Interface substitutions in a minibinder against a DUF5615 domain-containing protein

A tyrosine at the end of a helix offers both an aromatic ring and a hydroxyl group at an otherwise largely polar site on the target, a DUF5615 domain-containing protein from Alphaproteobacteria. All structures and binding effects described here are computed, not measured.

Target sequence: MYRITLECHGVPAAAGDEAARDITDAFRLRYSREHNVVCTFTDGRLRLVAENDYDSEGLNLMDEFSDNISAYVESFDGDIKLVSVEILC

Starting binder, 92 residues: SKRAKLVKLVRELKDKLIERIVEENPQIKGYMKNDKVQRLVAKIELLLIKMARERGLTTKEEVEALAEEKKPEYTKALVELVEEEEKNGGNQ

Predicted structure:
Amino acid sequence: MYRITLECHGVPAAAGDEAARDITDAFRLRYSREHNVVCTFTDGRLRLVAENDYDSEGLNLMDEFSDNISAYVESFDGDIKLVSVEILC
Amino acid sequence: SKRAKLVKLVRELKDKLIERIVEENPQIKGYMKNDKVQRLVAKIELLLIKMARERGLTTKEEVEALAEEKKPEYTKALVELVEEEEKNGGNQ
């Protein structure tokens, strides 16, 4: 089991809180392979934490996060950063 | 809020769109739990949300029209993915 933390910077303060809620809801509703998903917004950053059993490099989650940002954050052009991948027993 | 209502509306109409696509293309039905198919269905929802927001859609009728507009493209994508999955090993 991996715990993966991603960040996305440069998100407008006016959009961030609602986007974080929308992204959390979307992951919980539509992504059955991703577990315990939380997206939060602080200081211009969206932060996604999720757990799965297959994505050891976080690349699949990064692709999914990118898709969700495109849907919920208008006119966004920043980068997603892999913060960490933790192995859970 | 207006955004929350739109997202909920798109999600509901996307579910109905997928049901109709599956009814019209029965070969998809056995692949609805396939990981790649699930990811494509989730991506279709996000694309519809993006387009509905960009076009300023607010009513059920407007979102239904968008879904009908995109149906041929999404049908083709789902059928092609399922056919590729069937060729590569066939599963559910």

That tyrosine, target Tyr72, is surrounded by Arg3 and Arg11 from the binder's helix 1 and by Leu46, Ile49 and Arg53 from its helix 3. Target Arg30 forms salt bridges with binder Asp15 and Glu45. The site also includes the target's Tyr31 to Glu34 loop and an acidic helical surface bearing target Glu64 and Asp67. Every substitution is made in the binder, and each trial starts from the best design so far and is compared with it.

Trial 1. Alanine goes in place of Leu46, which rests against target Asp67, Asn68, Ala71 and Tyr72. Lysine in place of Glu83 (helix 4) and asparagine in place of the terminal Gln92 alter positions without steady target contact. The combination is a predicted winner for binding and is carried forward. Ala46 touches only target Asp67, but binder Lys43 gains a salt bridge to that residue, and binder Arg53 a hydrogen bond to the backbone of target Ser70. The smaller side chain may let helix 3 settle differently, although its effect is not isolated.

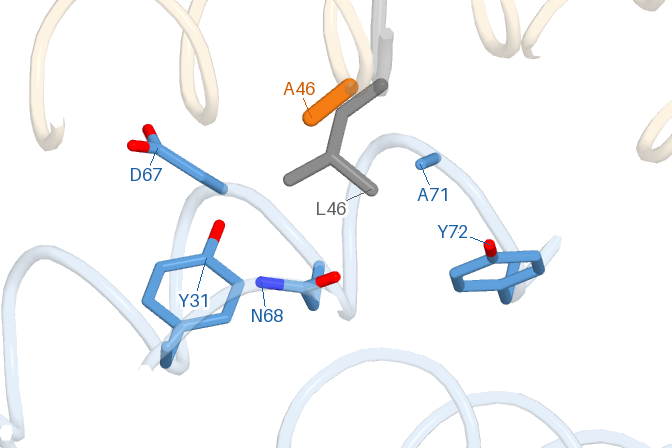
Alanine (orange, new) in place of Leu46 (gray, old), with target Tyr31, Asp67, Asn68, Ala71 and Tyr72 in blue. Dashes in these pictures mark polar contacts in a single prediction; the description keeps to bonds found in a majority of the models.

Trial 2. Glutamine goes in place of Glu45, a salt-bridge partner of target Arg30. Helix 4 receives alanine in place of Glu61 and serine in place of Thr75, neither in steady contact with the target. The prediction: a far worse binder. No reliable bound arrangement emerges, so new contacts cannot be assigned. Losing the charge opposite target Arg30 is a plausible contributor.

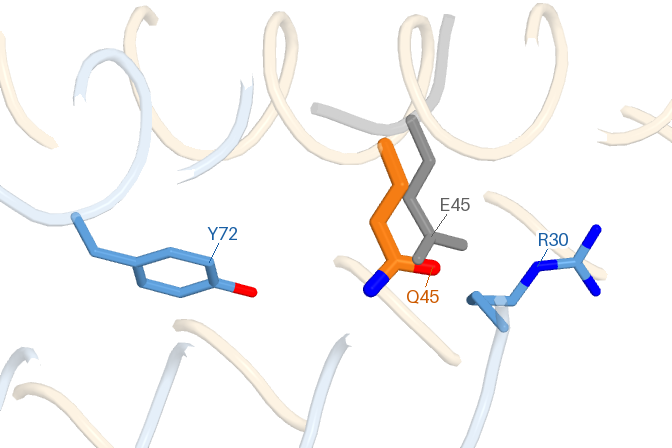
Glutamine in place of Glu45, with target Arg30 and Tyr72.

Trial 3. Methionine goes in place of Arg3, which pairs with target Glu18 and Asp22 and contacts target Tyr72. Leucine in place of Asp15 and aspartate in place of Glu45 change both acidic partners of target Arg30. The predicted advantage goes to the best design so far. Asp45 keeps its salt bridge, but Met3 only lies against target Tyr72, and Leu15 has no lasting contact. The charge pairs lost from helix 1 may account for the decline.

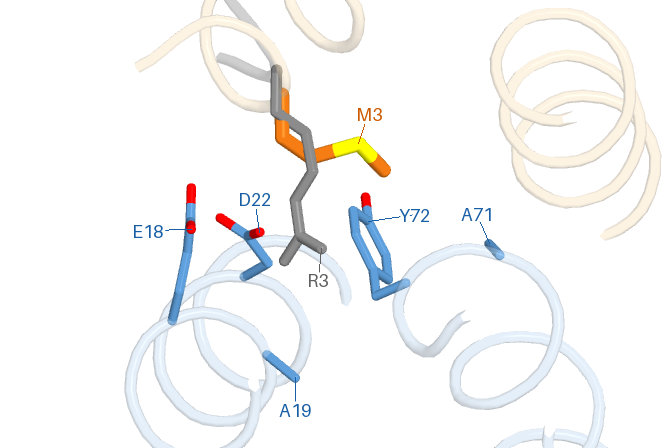
Methionine in place of Arg3, with target Glu18, Asp22 and Tyr72.

Trial 4. Tyrosine goes in place of Asp35, which sits early in helix 3 and forms a salt bridge with target Arg33. Here the substitution greatly raises predicted binding, and it is kept. Tyr35 lies against target Tyr31, Arg33 and Tyr54 and hydrogen-bonds to target Glu34 and Glu64. A broad ring with a polar tip appears to suit this mixed aromatic and charged patch, outweighing the salt bridges lost here and at binder Lys43.

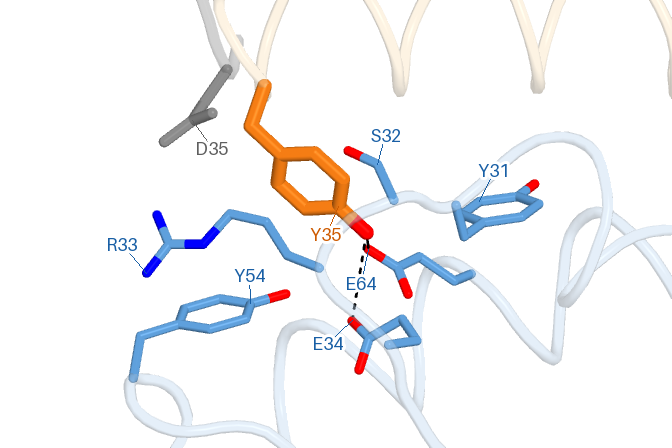
Tyrosine in place of Asp35, with target Tyr31, Arg33, Glu34, Tyr54 and Glu64.

Trial 5. Lysine goes in place of Arg39, a helix 3 residue that hydrogen-bonds to target Asn60 and pairs with target Glu64. The substitution rates as neutral for predicted binding, and Arg39 stays. Lys39 reproduces both interactions, suggesting that either long, positive side chain serves.

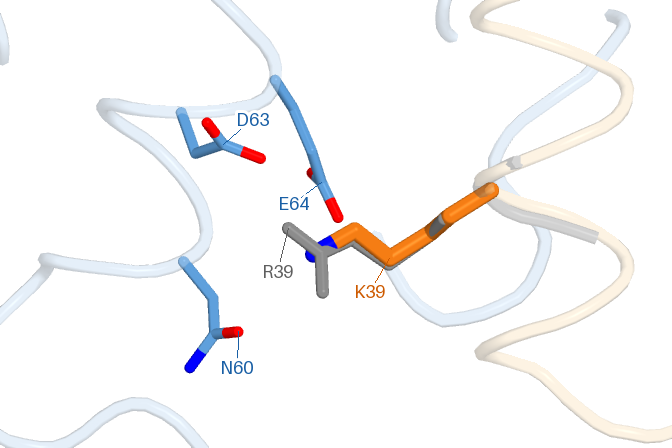
Lysine in place of Arg39, with target Asn60, Asp63 and Glu64.

Trial 6. This trial puts isoleucine in place of Val7 (helix 1), glutamate in place of Gln38 (helix 3) and leucine in place of Ala46. The old residues contact target Tyr72, Ser32 and Asp67, respectively. The computed result: a better binder, with all three substitutions carried forward. Ile7 still touches target Tyr72, while Glu38 adds packing against target Ser32 and a hydrogen bond to its backbone. Leu46 recovers its original contacts, and binder Lys43 and Lys50 engage target Asp67 and Ser70. A firmer hold on the loop and fuller nonpolar packing may both contribute.

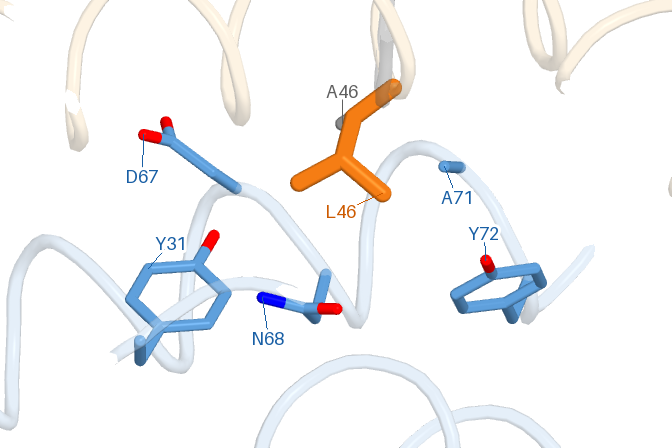
Leucine in place of Ala46, with target Asp67, Asn68, Ala71 and Tyr72.

Trial 7. Arginine goes in place of Tyr35, glycine in place of Ala42 and glutamine in place of Glu45, all on helix 3. Tyr35 and Ala42 both touch target Tyr31, and Glu45 pairs with target Arg30. In predicted binding, the best design so far holds a large advantage. The variant cannot be placed on the target with confidence. Disturbing three contact points at once is the likely cause, but their shares cannot be separated.

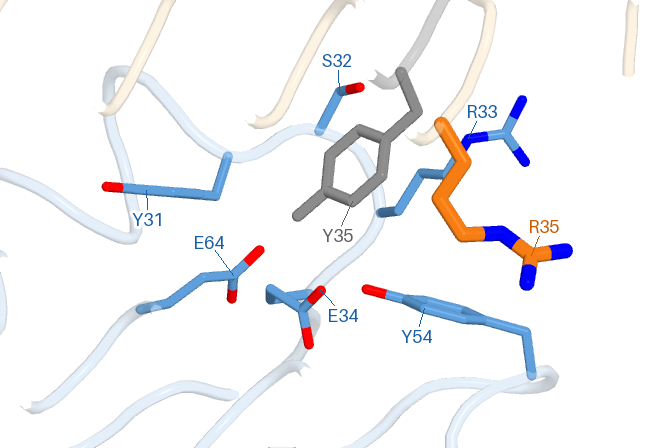
Arginine in place of Tyr35, with target Tyr31, Arg33 and Tyr54.

Trial 8. The variant has glutamine in place of Tyr35, arginine in place of Lys43 and glutamine in place of Glu45. The old residues engage the target's Tyr31 patch, Asp67 and Arg30, respectively. Here the substitutions sharply lower predicted binding. Arg43 keeps the salt bridge, Gln35 hydrogen-bonds to target Arg33 and Tyr54 but misses target Tyr31, and Gln45 hydrogen-bonds to target Arg30. These neutral amides probably cannot make up for a ring and a charge.

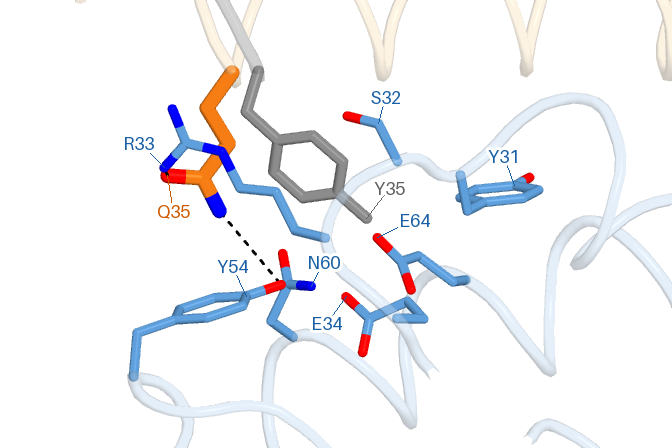
Glutamine in place of Tyr35, with target Tyr31, Arg33, Tyr54 and Asn60.

Trial 9. Alanine goes in place of Lys2, a helix 1 residue with no steady target contact. Glutamine again goes in place of both Tyr35 and Glu45, partners of the target's Tyr31 patch and Arg30. The modelled outcome: a far worse binder. Gln35 contacts only target Arg33, and Gln45 merely grazes target Arg30. The resemblance to trial 8 points to the two shared substitutions.

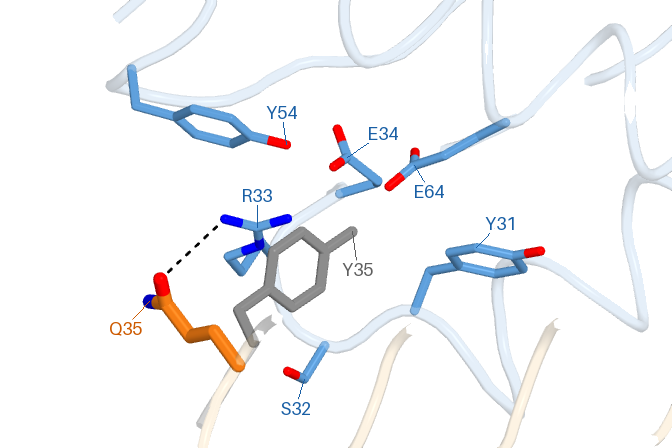
Glutamine in place of Tyr35, with target Tyr31, Arg33, Glu34 and Tyr54.

Trial 10. Threonine goes in place of Glu38, aspartate in place of Arg39 and isoleucine in place of Glu45. Glu38 holds target Ser32, while the other two pair with target Glu64 and Arg30. The set is a predicted loser for binding by a wide margin. Thr38 scarcely reaches the target, and Ile45 meets target Arg30 without a complementary charge. Asp39 pairs with target Arg33 but sits near the like-charged target Glu64. Poorer charge matching and a looser hold on the loop probably combine.

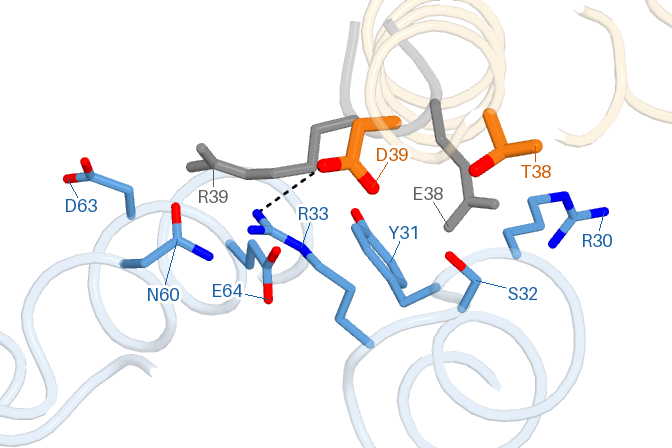
Aspartate in place of Arg39 and threonine in place of Glu38, with target Ser32, Arg33 and Glu64.

Trial 11. Proline goes in place of Tyr35, which spans target Tyr31, Arg33, Glu34, Tyr54 and Glu64. The computed comparison favors the best design so far. Pro35 touches only target Arg33, and binder Arg39 loses its salt bridge to target Glu64. Proline's small ring presumably lacks the reach to cover the patch, and it has no hydroxyl.

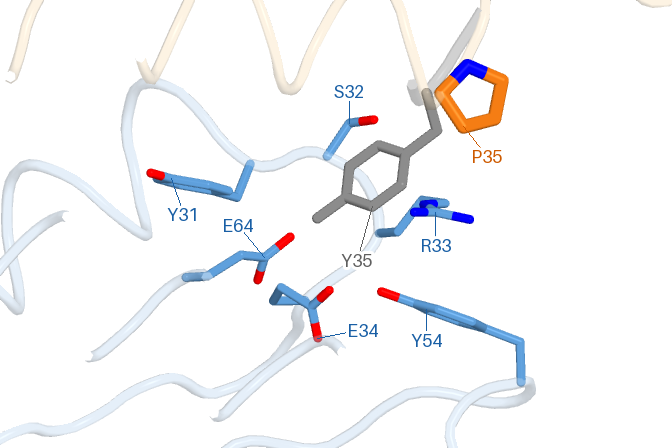
Proline in place of Tyr35, with target Tyr31, Arg33, Tyr54 and Glu64.

Trial 12. Glutamine in place of Tyr35, facing the same patch, is the only substitution. Here it lowers predicted binding. Gln35 contacts target Arg33 and Tyr54 but not target Tyr31, Glu34 or Glu64, which likely explains the loss. The decline is smaller than in trials 8 and 9, suggesting that their shared Gln45 carries a cost of its own.

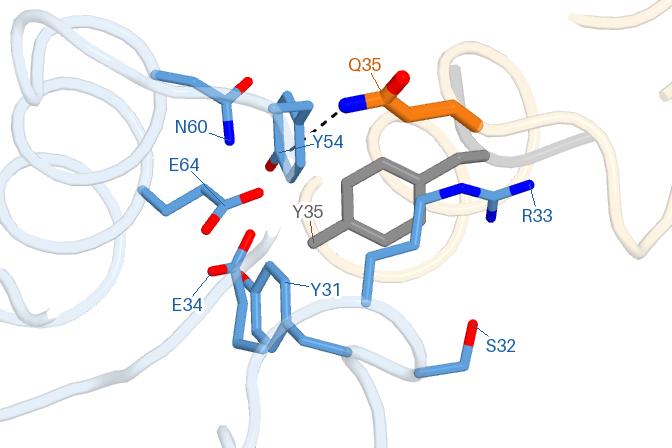
Glutamine in place of Tyr35, with target Tyr31, Arg33, Tyr54 and Glu64.

Trial 13. Leucine goes in place of Arg3, the partner of target Glu18 and Asp22, and alanine in place of Lys14, a helix 1 residue near the like-charged target Arg30. Glutamine goes in place of Glu38, which holds target Ser32. The combination counts as a loser for predicted binding. Leu3 only brushes target Glu18, Ala14 has no steady contact, and Gln38 retains just the side-chain hydrogen bond to target Ser32. Any relief of repulsion seems too small to offset the lost interactions.

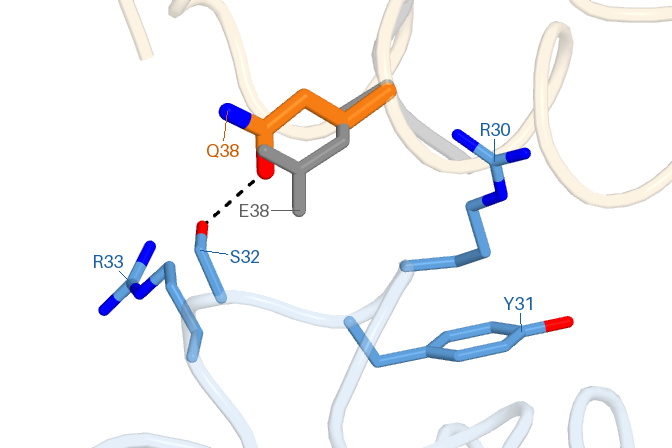
Glutamine in place of Glu38, with target Arg30, Tyr31, Ser32 and Arg33.

Trial 14. Glutamine goes in place of Arg3, opposite target Glu18 and Asp22, and alanine in place of Leu46, which covers the surface beside target Tyr72. Glutamate goes in place of binder Gly30, a helix 2 residue without steady target contact. The prediction: essentially no change in binding, and the variant is not adopted. Gln3 hydrogen-bonds to target Asp22, and Ala46 touches only target Asp67. Added packing by binder Arg11, Arg39 and Glu45 may compensate, so neither Arg3 nor Leu46 appears indispensable.

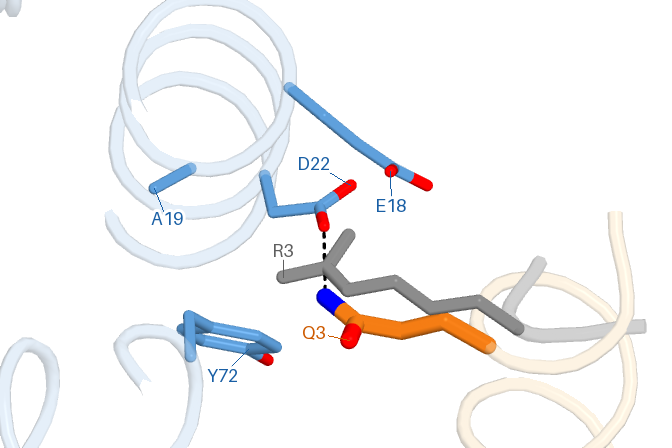
Glutamine in place of Arg3, with target Glu18, Asp22 and Tyr72.

Trial 15. Leucine in place of Asp15 and histidine in place of Lys43 alter salt-bridge partners of target Arg30 and Asp67. Glutamine goes in place of Leu46, which lies against target Ala71 and Tyr72. The predicted advantage lies heavily with the best design so far. His43 and Gln46 form hydrogen bonds to the target, but both salt bridges disappear, and binder Tyr35 loses target Tyr31, Glu34 and Glu64. These more distant losses suggest a shift in how the binder sits.

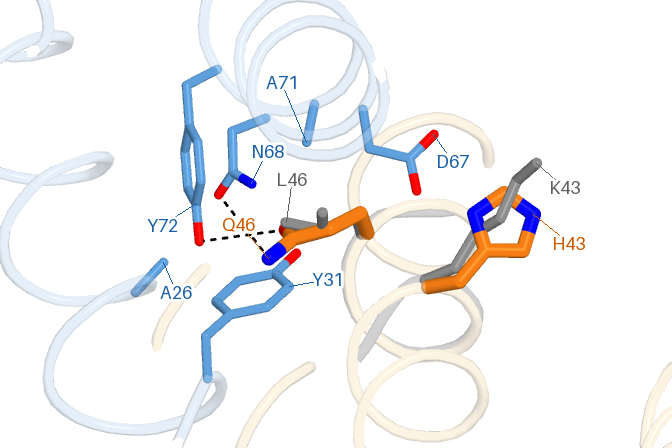
Glutamine in place of Leu46 and histidine in place of Lys43, with target Asp67, Asn68, Ala71 and Tyr72.

Trial 16. Glycine goes in place of Ala42, whose methyl group rests on target Tyr31. Here the substitution strongly lowers predicted binding. Gly42 makes no steady contact, binder Tyr35 loses target Tyr31 and Glu34, and binder Glu38 loses its bond to the backbone of target Ser32. The methyl probably helps seat its neighbors on the loop, and glycine may also loosen the helix.

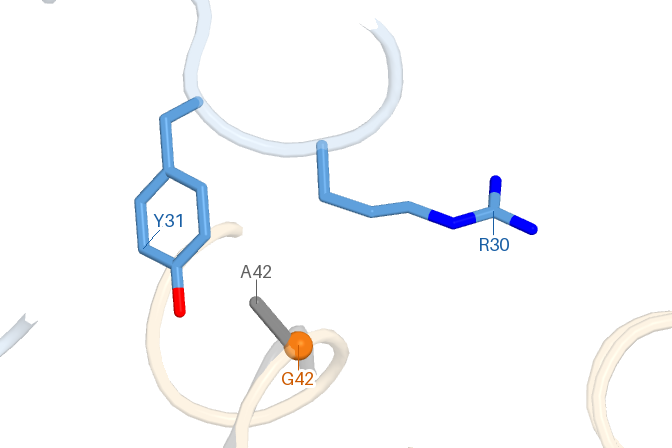
Glycine in place of Ala42, with target Arg30 and Tyr31.

Trial 17. Helix 3 receives tryptophan in place of Glu38, tyrosine in place of Lys43 and asparagine in place of Lys50. The old residues bond to target Ser32, Asp67 and Ser70, respectively. The set is a heavy loser for predicted binding. Trp38 lies on target Tyr31, which binder Tyr35 no longer touches. Tyr43 meets target Asp67 without a salt bridge, and Asn50 bonds to the backbone of target Ser70. The bulky rings may disrupt better-matched contacts.

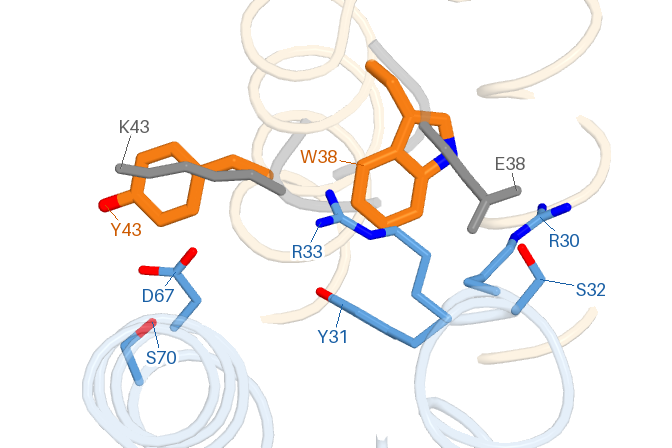
Tryptophan in place of Glu38 and tyrosine in place of Lys43, with target Tyr31, Ser32 and Asp67.

The best design overall comes from trial 6. It differs from the start by Ile7, Tyr35, Glu38, Lys83 and Asn92, has a confidently modelled interface, and is predicted to bind far better.

Final sequence: SKRAKLIKLVRELKDKLIERIVEENPQIKGYMKNYKVERLVAKIELLLIKMARERGLTTKEEVEALAEEKKPEYTKALVELVKEEEKNGGNN

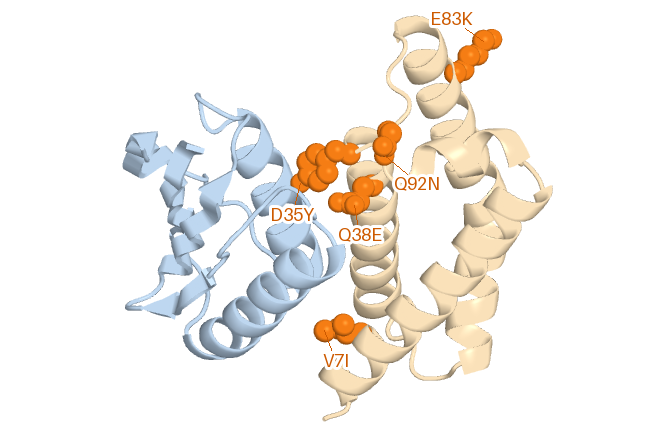
The final complex, with the target pale blue, the binder pale orange and side chains that differ from the start as orange spheres.

The predictions favor a binder whose helix 3 sits closely against the target's Tyr31 to Glu34 loop. Single substitutions give the firmest evidence: tyrosine at binder position 35 outperforms aspartate, glutamine and proline, and alanine at 42 far outperforms glycine. Position 39 accepts arginine or lysine opposite target Glu64.

Combined substitutions suggest, less firmly, acidic residues at binder positions 15 and 45 for target Arg30, glutamate at 38 for target Ser32, and a positive residue at 43 for target Asp67. Nonpolar side chains at 7, 46 and 49 cover target Tyr72, although alanine also appears acceptable at 46. Position 3 seems best served by a polar side chain that reaches target Asp22. The predictions disfavor removing the aromatic ring at 35 or the methyl at 42, and combinations that neutralize 15 or 45, reverse the charge at 39, or put bulky aromatics at 38 and 43.